Mutations in a nanobody modelled against a RidA family protein

Target, a RidA family protein from Pseudomonadota: MANVIRKHLHENLEKTVGFCQILRKGDWLFLAGVSTIRPDLTVGMPGDFAAQTEEVYRTISLILEAEGMTLSNIVDELILTTDINALMTVGLDTRKKIFGKHPFPPATGLEVQRLAVPGMMIEVKITALK

Starting binder, a nanobody (VHH) of 126 residues: QVQLQESGGGLVQAGGSLRLSCAASGGSLSYYDIAWFRQAPGKAREFAAGIEAIGGSTDYEDSVKGRFTISRDNAKNTMYLQMNSLKPEDTAVYYCAAGFSPESLDIRDPKSLDYWGKGTQVTVSS

Co-folded model of the target and the binder:
């Protein structure tokens, strides 16, 4: 029986809000949505879609690396945005640069009215398999 | 919030060695770029050594290259600075500092690092 291992990106925030950022079970890795939220509940690069996108994927990449994985291990991706036009233009270009030679995963992108904190424009949820 | 605490400073004769430790709590150093800065009396705080979280690349100020080695132990949530062949010019308060690596900040710039320890004194006697 594979152990469930929980890890935190911002532990006090996660405990206060009631979620776990990183869950590893065997070869599976589940992430809560990744954004540019700060431990003090402010948002990094508010209003800058490209910069938020870059940080989100750098954060995902760093978590994957810590688990012995790469972007190629992503098997499912959900992209939540407050601005679908930004996602479908600047977002696609930014994402292509980030993925580089890594294959794109199955991905769904959609617009939502709001994300959890004002100024947050993109949140990405991934599942990975080693 | 990440909290950093240095240890291992002290008095050592020129040519000697010290190992500084920087222990973190409240967050995992695995996601942070980590650096050591030092400040001699009357001088600005200056970069000595750094290690990036992504890729693990190390960087050293020219005056310490070959003598200092930065490393991290993610299991112990601790960073180290091994200082060999110490010179009187190395006398300073040494600070460890950390910045969230995905922000892509300049590890050499103290303004880019959000979390700082209180410092540990290193004194190298001639």
């Amino acid at each position: 029986m594979a152990n469930v291992i929980r890890k935190h990106l911002h532990e006090n925030l996660e405990k206060t809000v009631g979620f776990c950022q990183i869950l590893r079970k065997g070869d599976w890795l589940f992430l809560a949505g990744v954004s540019t939220i700060r431990p003090d509940l402010t948002v990094g690069m508010p209003g800058d879609f490209a910069a938020q996108t870059e940080e989100v994927y750098r954060t995902i990449s760093l978590i994957l690396e810590a688990e012995g994985m790469t972007l190629s291990n992503i098997v499912d991706e959900l992209i939540l945005t407050t601005d679908i036009n930004a996602l479908m233009t600047v977002g696609l270009d930014t994402r292509k640069k980030i993925f580089g030679k890594h294959p794109f995963p199955p991905a769904t992108g959609l617009e939502v009215q709001r994300l959890a904190v004002p100024g947050m424009m993109i949140e990405v949820k991934i599942t990975a398999l080693k | 919030q990440v909290q950093l605490q240095e240890s291992g400073g002290g008095l050592v004769q020129a040519g000697g060695s010290l190992r500084l430790s920087c222990a973190a709590s409240g967050g995992s150093l695995s996601y942070y770029d980590i650096a050591w800065f030092r400040q001699a009396p009357g001088k600005a705080r200056e970069f000595a050594a750094g290690i990036e979280a992504i890729g693990g690349s190390t960087d050293y100020e020219d005056s310490v290259k070959g003598r200092f080695t930065i490393s991290r132990d993610n299991a112990k949530n601790t960073m180290y600075l091994q200082m060999n062949s110490l010179k009187p010019e190395d006398t300073a308060v040494y600070y460890c500092a950390a910045g969230f690596s995905p922000e892509s900040l300049d590890i050499r710039d103290p303004k880019s690092l959000d979390y700082w320890g209180k410092g540990t004194q290193v004194t190298v006697s001639s």

The site centres on a helical stretch of the target bearing R58, T59, L62 and I63, together with loop residues L9, H10 and R38. It thus offers both hydrophobic surface and positively charged side chains. Numbering runs sequentially along each chain and follows no antibody scheme. All structures and effects on binding described here are inferred by computation, and none has been observed experimentally.

In the starting design, binder Y31 in CDR1 lies against target L9, L62 and I63, and binder I54 in CDR2 also meets L62. From CDR3, F100 covers target L9 and H10, while P102 rests on target R58, T59 and L62 and makes a backbone hydrogen bond to R58. Binder E103 forms a salt bridge with target R38, and binder S104 hydrogen bonds to target R58. Each mutant is made from the current lead, initially this design, and is compared with it.

With S101T in CDR3, the modelled interface deteriorates sharply, and the mutation is dropped. The binder's serine only grazes target L62, yet the threonine mutant cannot be placed reliably on the target. Lost contacts do little to explain this. Threonine branches at its first side-chain carbon, and the extra bulk may disturb the loop between the contact residues F100 and P102.

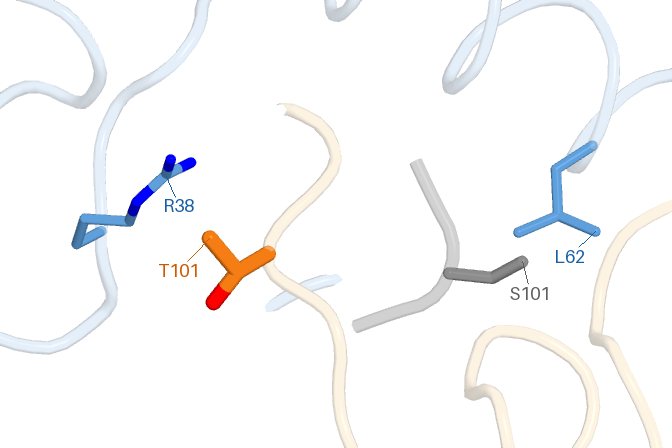
S101T laid onto the earlier design's pose near target R38 and L62, with the old side chain gray, the new one orange and target residues blue. Here and below, any dashes link polar atoms that lie close in one sampled model; a bond that most other predictions lack is treated as absent in the text.

The CDR3 double mutant S101Y, S104N ranks far lower and is not kept. It exchanges the serine near target L62 for a large ring, and the serine bonded to target R58 for an amide. No dependable binding geometry emerges. Crowding at binder position 101 would fit the threonine result, but the effects of the two mutations cannot be separated.

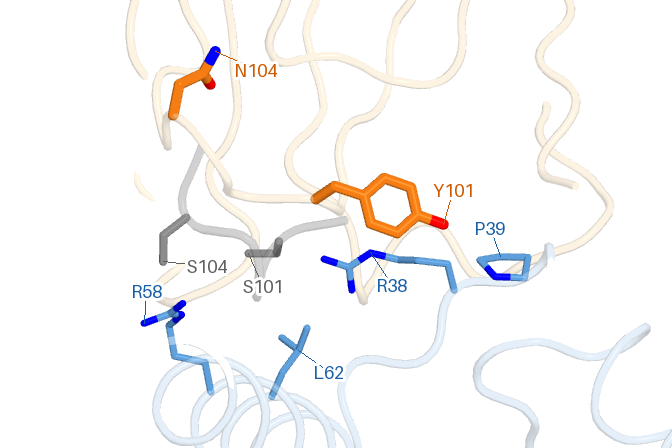
S101Y and S104N laid onto the earlier design's pose, with target R38, P39, R58 and L62.

P102N, also in CDR3, ranks much lower than the current lead and is discarded. The binder's proline fits against target R58, T59 and L62, whereas the position of the asparagine mutant is uncertain. Proline supplies a compact nonpolar ring and restricts the backbone, which may hold it ready for the hydrogen bond to R58. A more flexible, polar residue offers neither property.

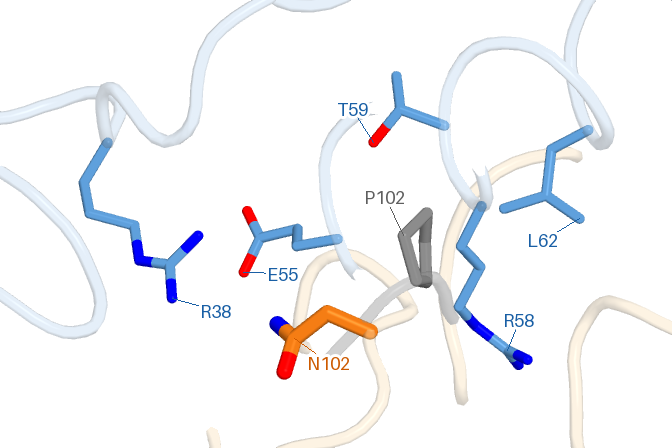
P102N with target R38, E55, R58, T59 and L62.

When CDR3 carries E103N, the modelled interface deteriorates severely, so glutamate stays. The binder's glutamate lies along target R38 and pairs with its positive charge. Asparagine is both shorter and neutral, and the mutant has no well-defined placement. Loss of the salt bridge is a likely cause, although this mutation does not distinguish charge from reach.

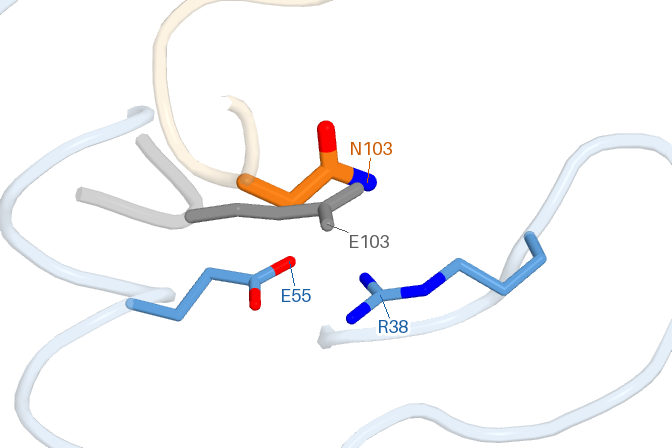
E103N beside target R38 and E55.

Y31H in CDR1 ranks far lower, leaving the starting design in the lead. The binder's tyrosine spans a hydrophobic patch made of target L9, L62 and I63, while the histidine mutant yields no trustworthy complex. Histidine is also aromatic, but its smaller, more polar ring is probably a poor cover for these aliphatic side chains.

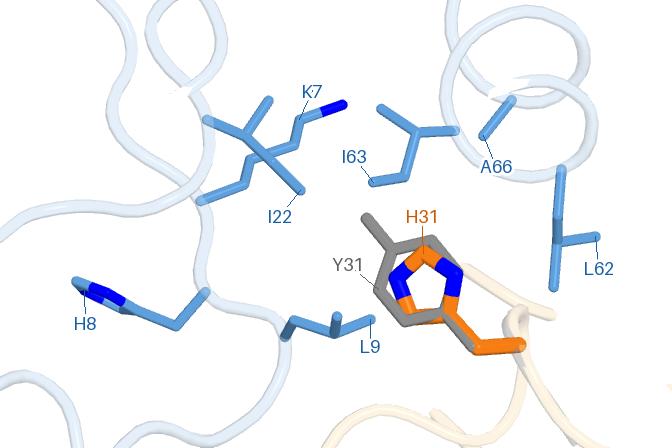
Y31H laid onto the earlier design's pose, with target residues including L9, I22, L62 and I63.

With S30N in CDR1, the modelled interface improves, and this mutant becomes the current lead. The binder's serine just brushes target L62, and the longer asparagine brushes both L62 and A66. Elsewhere, binder A53 in CDR2 comes to rest against target L62. Since the asparagine's own contacts are faint, the benefit may come from a small adjustment in how the loops sit on the helix.

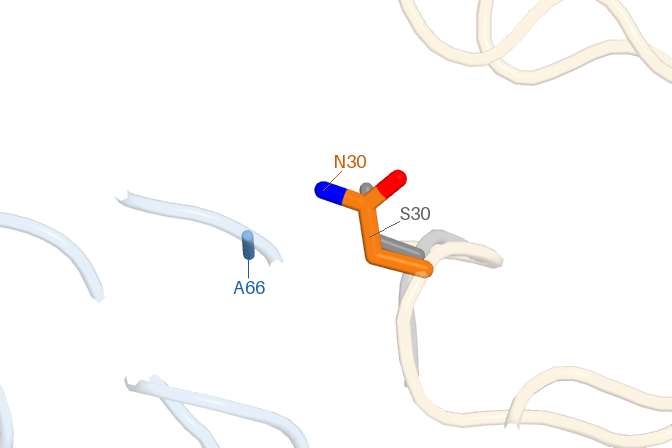
S30N beside target A66.

Combining G55R in CDR2 with P102V in CDR3 gives a mutant that ranks much lower, and neither mutation is retained. Binder G55 is only marginally in contact with target E65. Arginine could in principle pair with that glutamate, but the model settles on no reliable arrangement that would show it. Valine keeps position 102 nonpolar while giving up proline's backbone restraint. That loss would agree with the P102N result, though replacing the glycine could also be responsible.

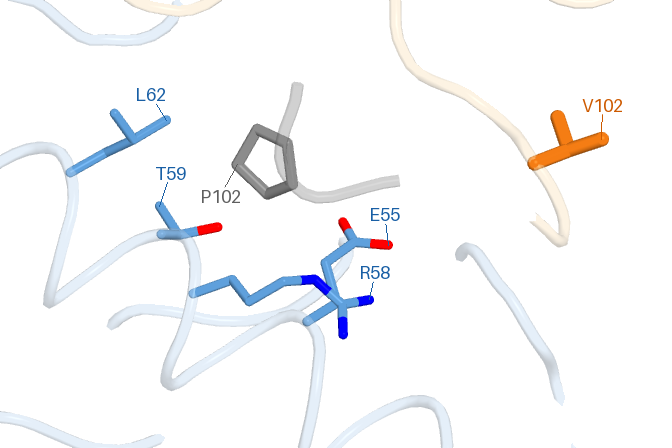
P102V laid onto the earlier design's pose, with target E55, R58, T59 and L62.

The CDR3 mutation S104R ranks higher and joins S30N in the current lead. The serine's hydrogen bond to target R58 gives way to an arginine lying against that same residue, with the two positive charges close together. This would ordinarily suggest repulsion, but arginines can stack their flat guanidinium groups and share contact along their aliphatic stems. Binder Q1, in the framework, also gains contact with target P39, and binder Y31 reaches target I22. The added packing may outweigh the electrostatic cost.

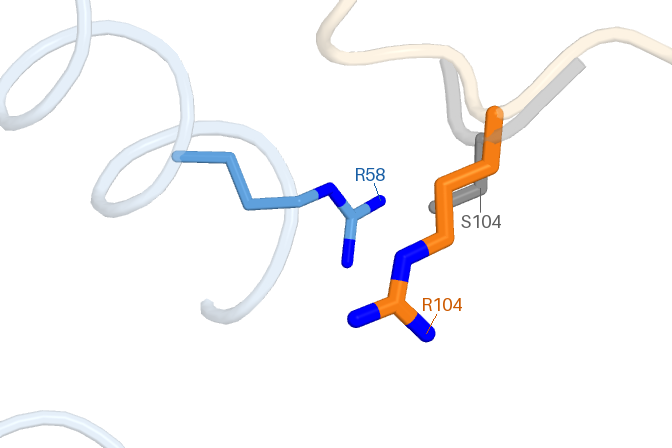
S104R beside target R58.

G99F, in CDR3, leaves the ranking essentially unchanged and is not carried forward. Neither the glycine nor the phenylalanine makes persistent contact with the target. The binder appears to accommodate a large ring here, but the ring adds nothing evident to the interface.

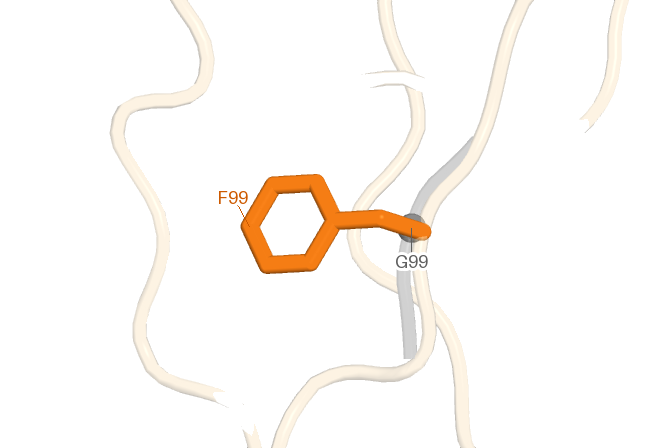
G99F, with no target residue close enough to be drawn.

For E103D in CDR3, the modelled interface deteriorates greatly, and the current lead stands. Aspartate retains the negative charge with which the binder's glutamate engages target R38, but is shorter by a methylene group. The resulting complex is too uncertain to assign contacts. Taken with E103N, this suggests that charge alone is insufficient and that the side chain needs glutamate's length to reach the arginine.

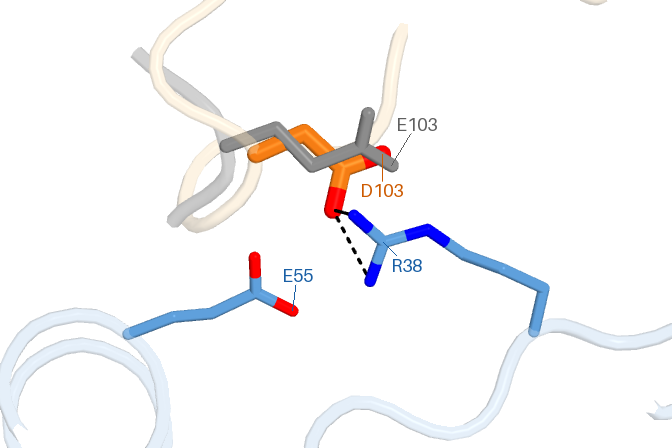
E103D beside target R38 and E55.

R104T in CDR3 ranks far below the current lead, which keeps its arginine. The mutation removes the long binder side chain lying against target R58, and no credible docking arrangement remains. Shortness cannot be the whole explanation, because serine supports a defined interface in the earlier designs. Threonine's branching may suit this part of the loop poorly.

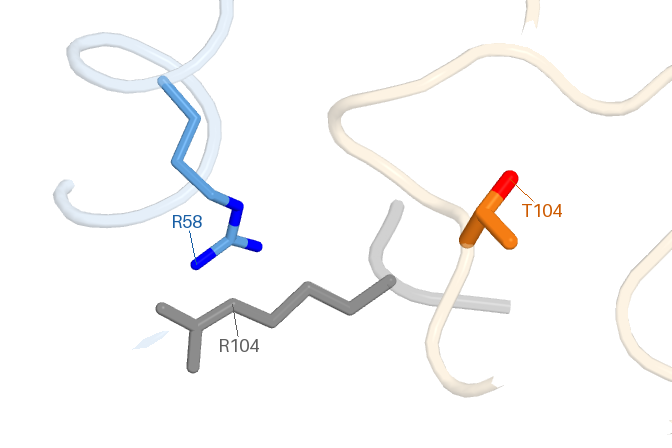
R104T beside target R58.

Y31H is now made in the lead carrying S30N and S104R, where it ranks much lower and is set aside. The CDR1 tyrosine here contacts target I22 as well as L9, L62 and I63. With histidine, the binder's placement is again unresolved, so the two adopted mutations do not compensate for the smaller, more polar ring.

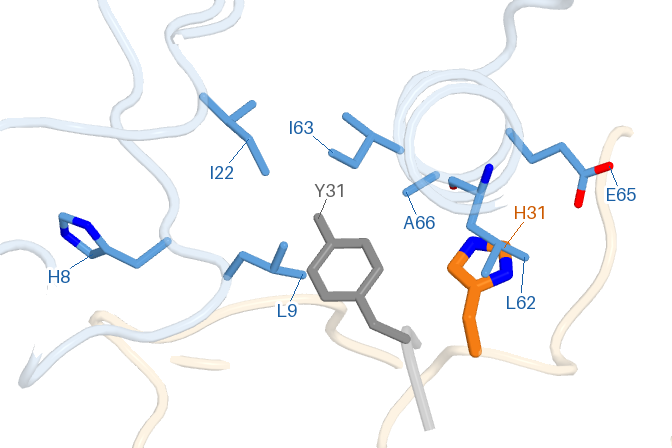
Y31H with target residues including L9, I22, L62 and I63.

With G26N in CDR1, the modelled interface is about as good as before, and the lead keeps glycine. Binder G26 skims target E11, and the asparagine skims both E11 and N12, while binder Q1 loses its contact with target P39. These changes at the edge of the site appear either to be minor or to offset each other.

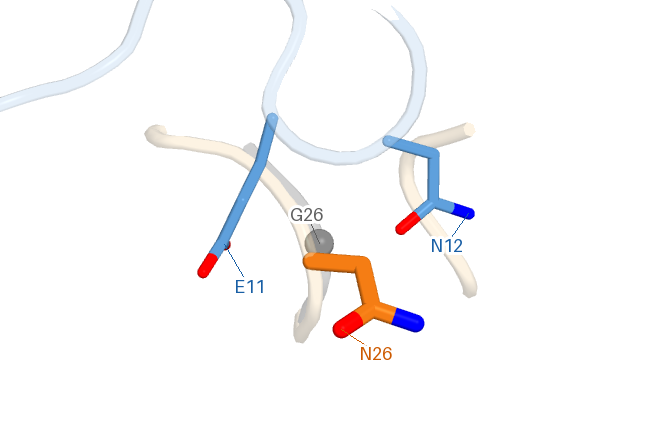
G26N beside target E11 and N12.

The CDR1 mutant Y31L ranks far lower and is not adopted. Leucine is chemically compatible with target L9, I22, L62 and I63, which the binder's tyrosine covers, yet the mutant finds no secure position. Hydrophobicity alone therefore seems inadequate. Together, the leucine and histidine results suggest that the patch favors the reach and broad face of a larger ring.

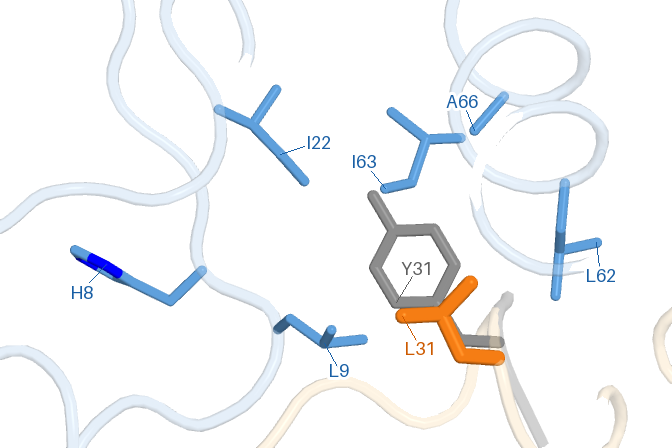
Y31L with target residues including L9, I22, L62 and I63.

On introducing F100W into CDR3, the modelled interface deteriorates substantially, so phenylalanine remains. Tryptophan preserves the contacts with target L9 and H10 and adds a hydrogen bond to target E55, which binder P102 now also touches. However, binder Y31 parts from target I22, binder A53 parts from target L62, and binder E103 no longer lies closely along target R38. The bulkier ring seems to shift the binder, gaining a local bond at the expense of fit across all three loops.

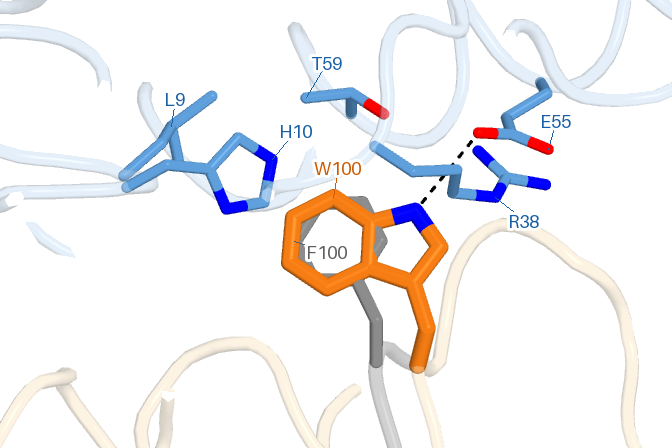
F100W with target L9, H10, R38, E55 and T59.

The double mutant with I34M in CDR1 and I54L in CDR2 ranks higher and takes over as the current lead. Binder position 34 has no sustained target contact as either isoleucine or methionine. At position 54, isoleucine meets target L62, whereas leucine extends across L62, E65 and A66. Leucine branches farther from the backbone, which may let it follow the helix surface more closely. This is the visible change at the interface, but neither mutation is tested alone, and M34 could contribute from within the binder.

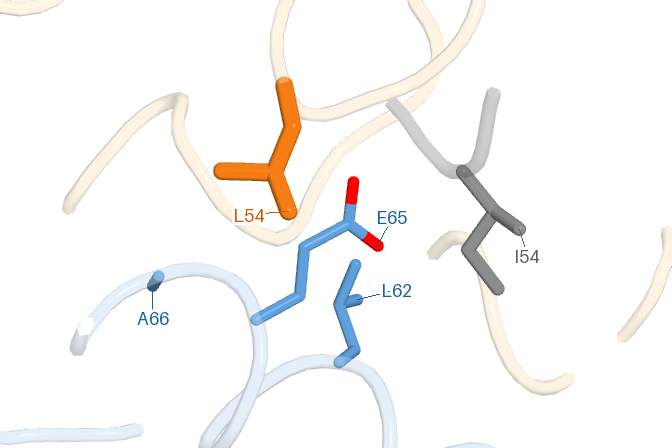
I54L with the old binder laid onto the new pose, showing target L62, E65 and A66.

Pairing Y31L in CDR1 with L54N in CDR2 produces a mutant that ranks much lower, and both mutations are dropped. Binder L31 still meets target L9, L62 and I63 but misses I22. Binder N54 keeps target L62 while giving up E65 and A66. Binder A53 also loses target L62, and binder F100 loses target H10. Hydrophobic coverage thus shrinks in several places. Because Y31L already fares badly alone in an earlier lead, the cost of L54N itself is unclear.

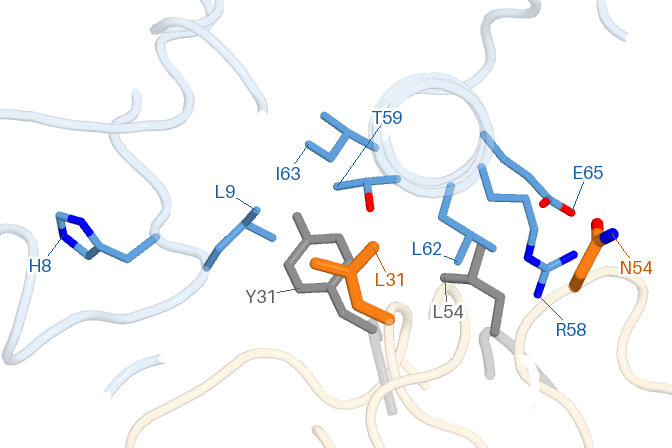
Y31L and L54N with target residues including L9, L62, I63 and E65.

The best design overall carries S30N, I34M, I54L and S104R. It ranks far higher than the starting design, and its interface is predicted with confidence.

Final binder: QVQLQESGGGLVQAGGSLRLSCAASGGSLNYYDMAWFRQAPGKAREFAAGIEALGGSTDYEDSVKGRFTISRDNAKNTMYLQMNSLKPEDTAVYYCAAGFSPERLDIRDPKSLDYWGKGTQVTVSS

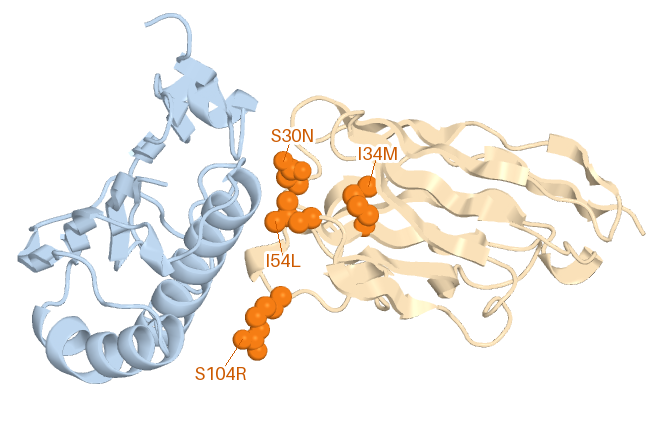
The whole final complex, with the target pale blue, the binder pale orange and the side chains that differ from the start as orange spheres.

For this target, the predictions favor a binder that covers the hydrophobic surface around L9 and L62 while engaging R38 and R58. Binder position 31 favors tyrosine's broad ring over target L9, I22, L62 and I63, and position 100 favors phenylalanine against target L9 and H10. Position 102 favors proline, fitted against target R58, T59 and L62, and position 103 favors glutamate, with the length and charge to pair with target R38. Arginine is the preferred residue tested at binder position 104, despite the like charge of target R58. Along the target helix at L62 to A66, the models favor binder N30 and L54, the latter supported only in combination with M34.

The predictions argue against smaller side chains at binder positions 31 and 103, tryptophan at 100, replacing the proline at 102, and threonine at 101 or 104. Position 101 is best left as serine despite its slight contact, while the larger side chains tried at 26 and 99 bring no clear gain. Even conservative substitutions in the contacting part of CDR3 can be costly in these models, and a new hydrogen bond is worth little if the surrounding fit is lost.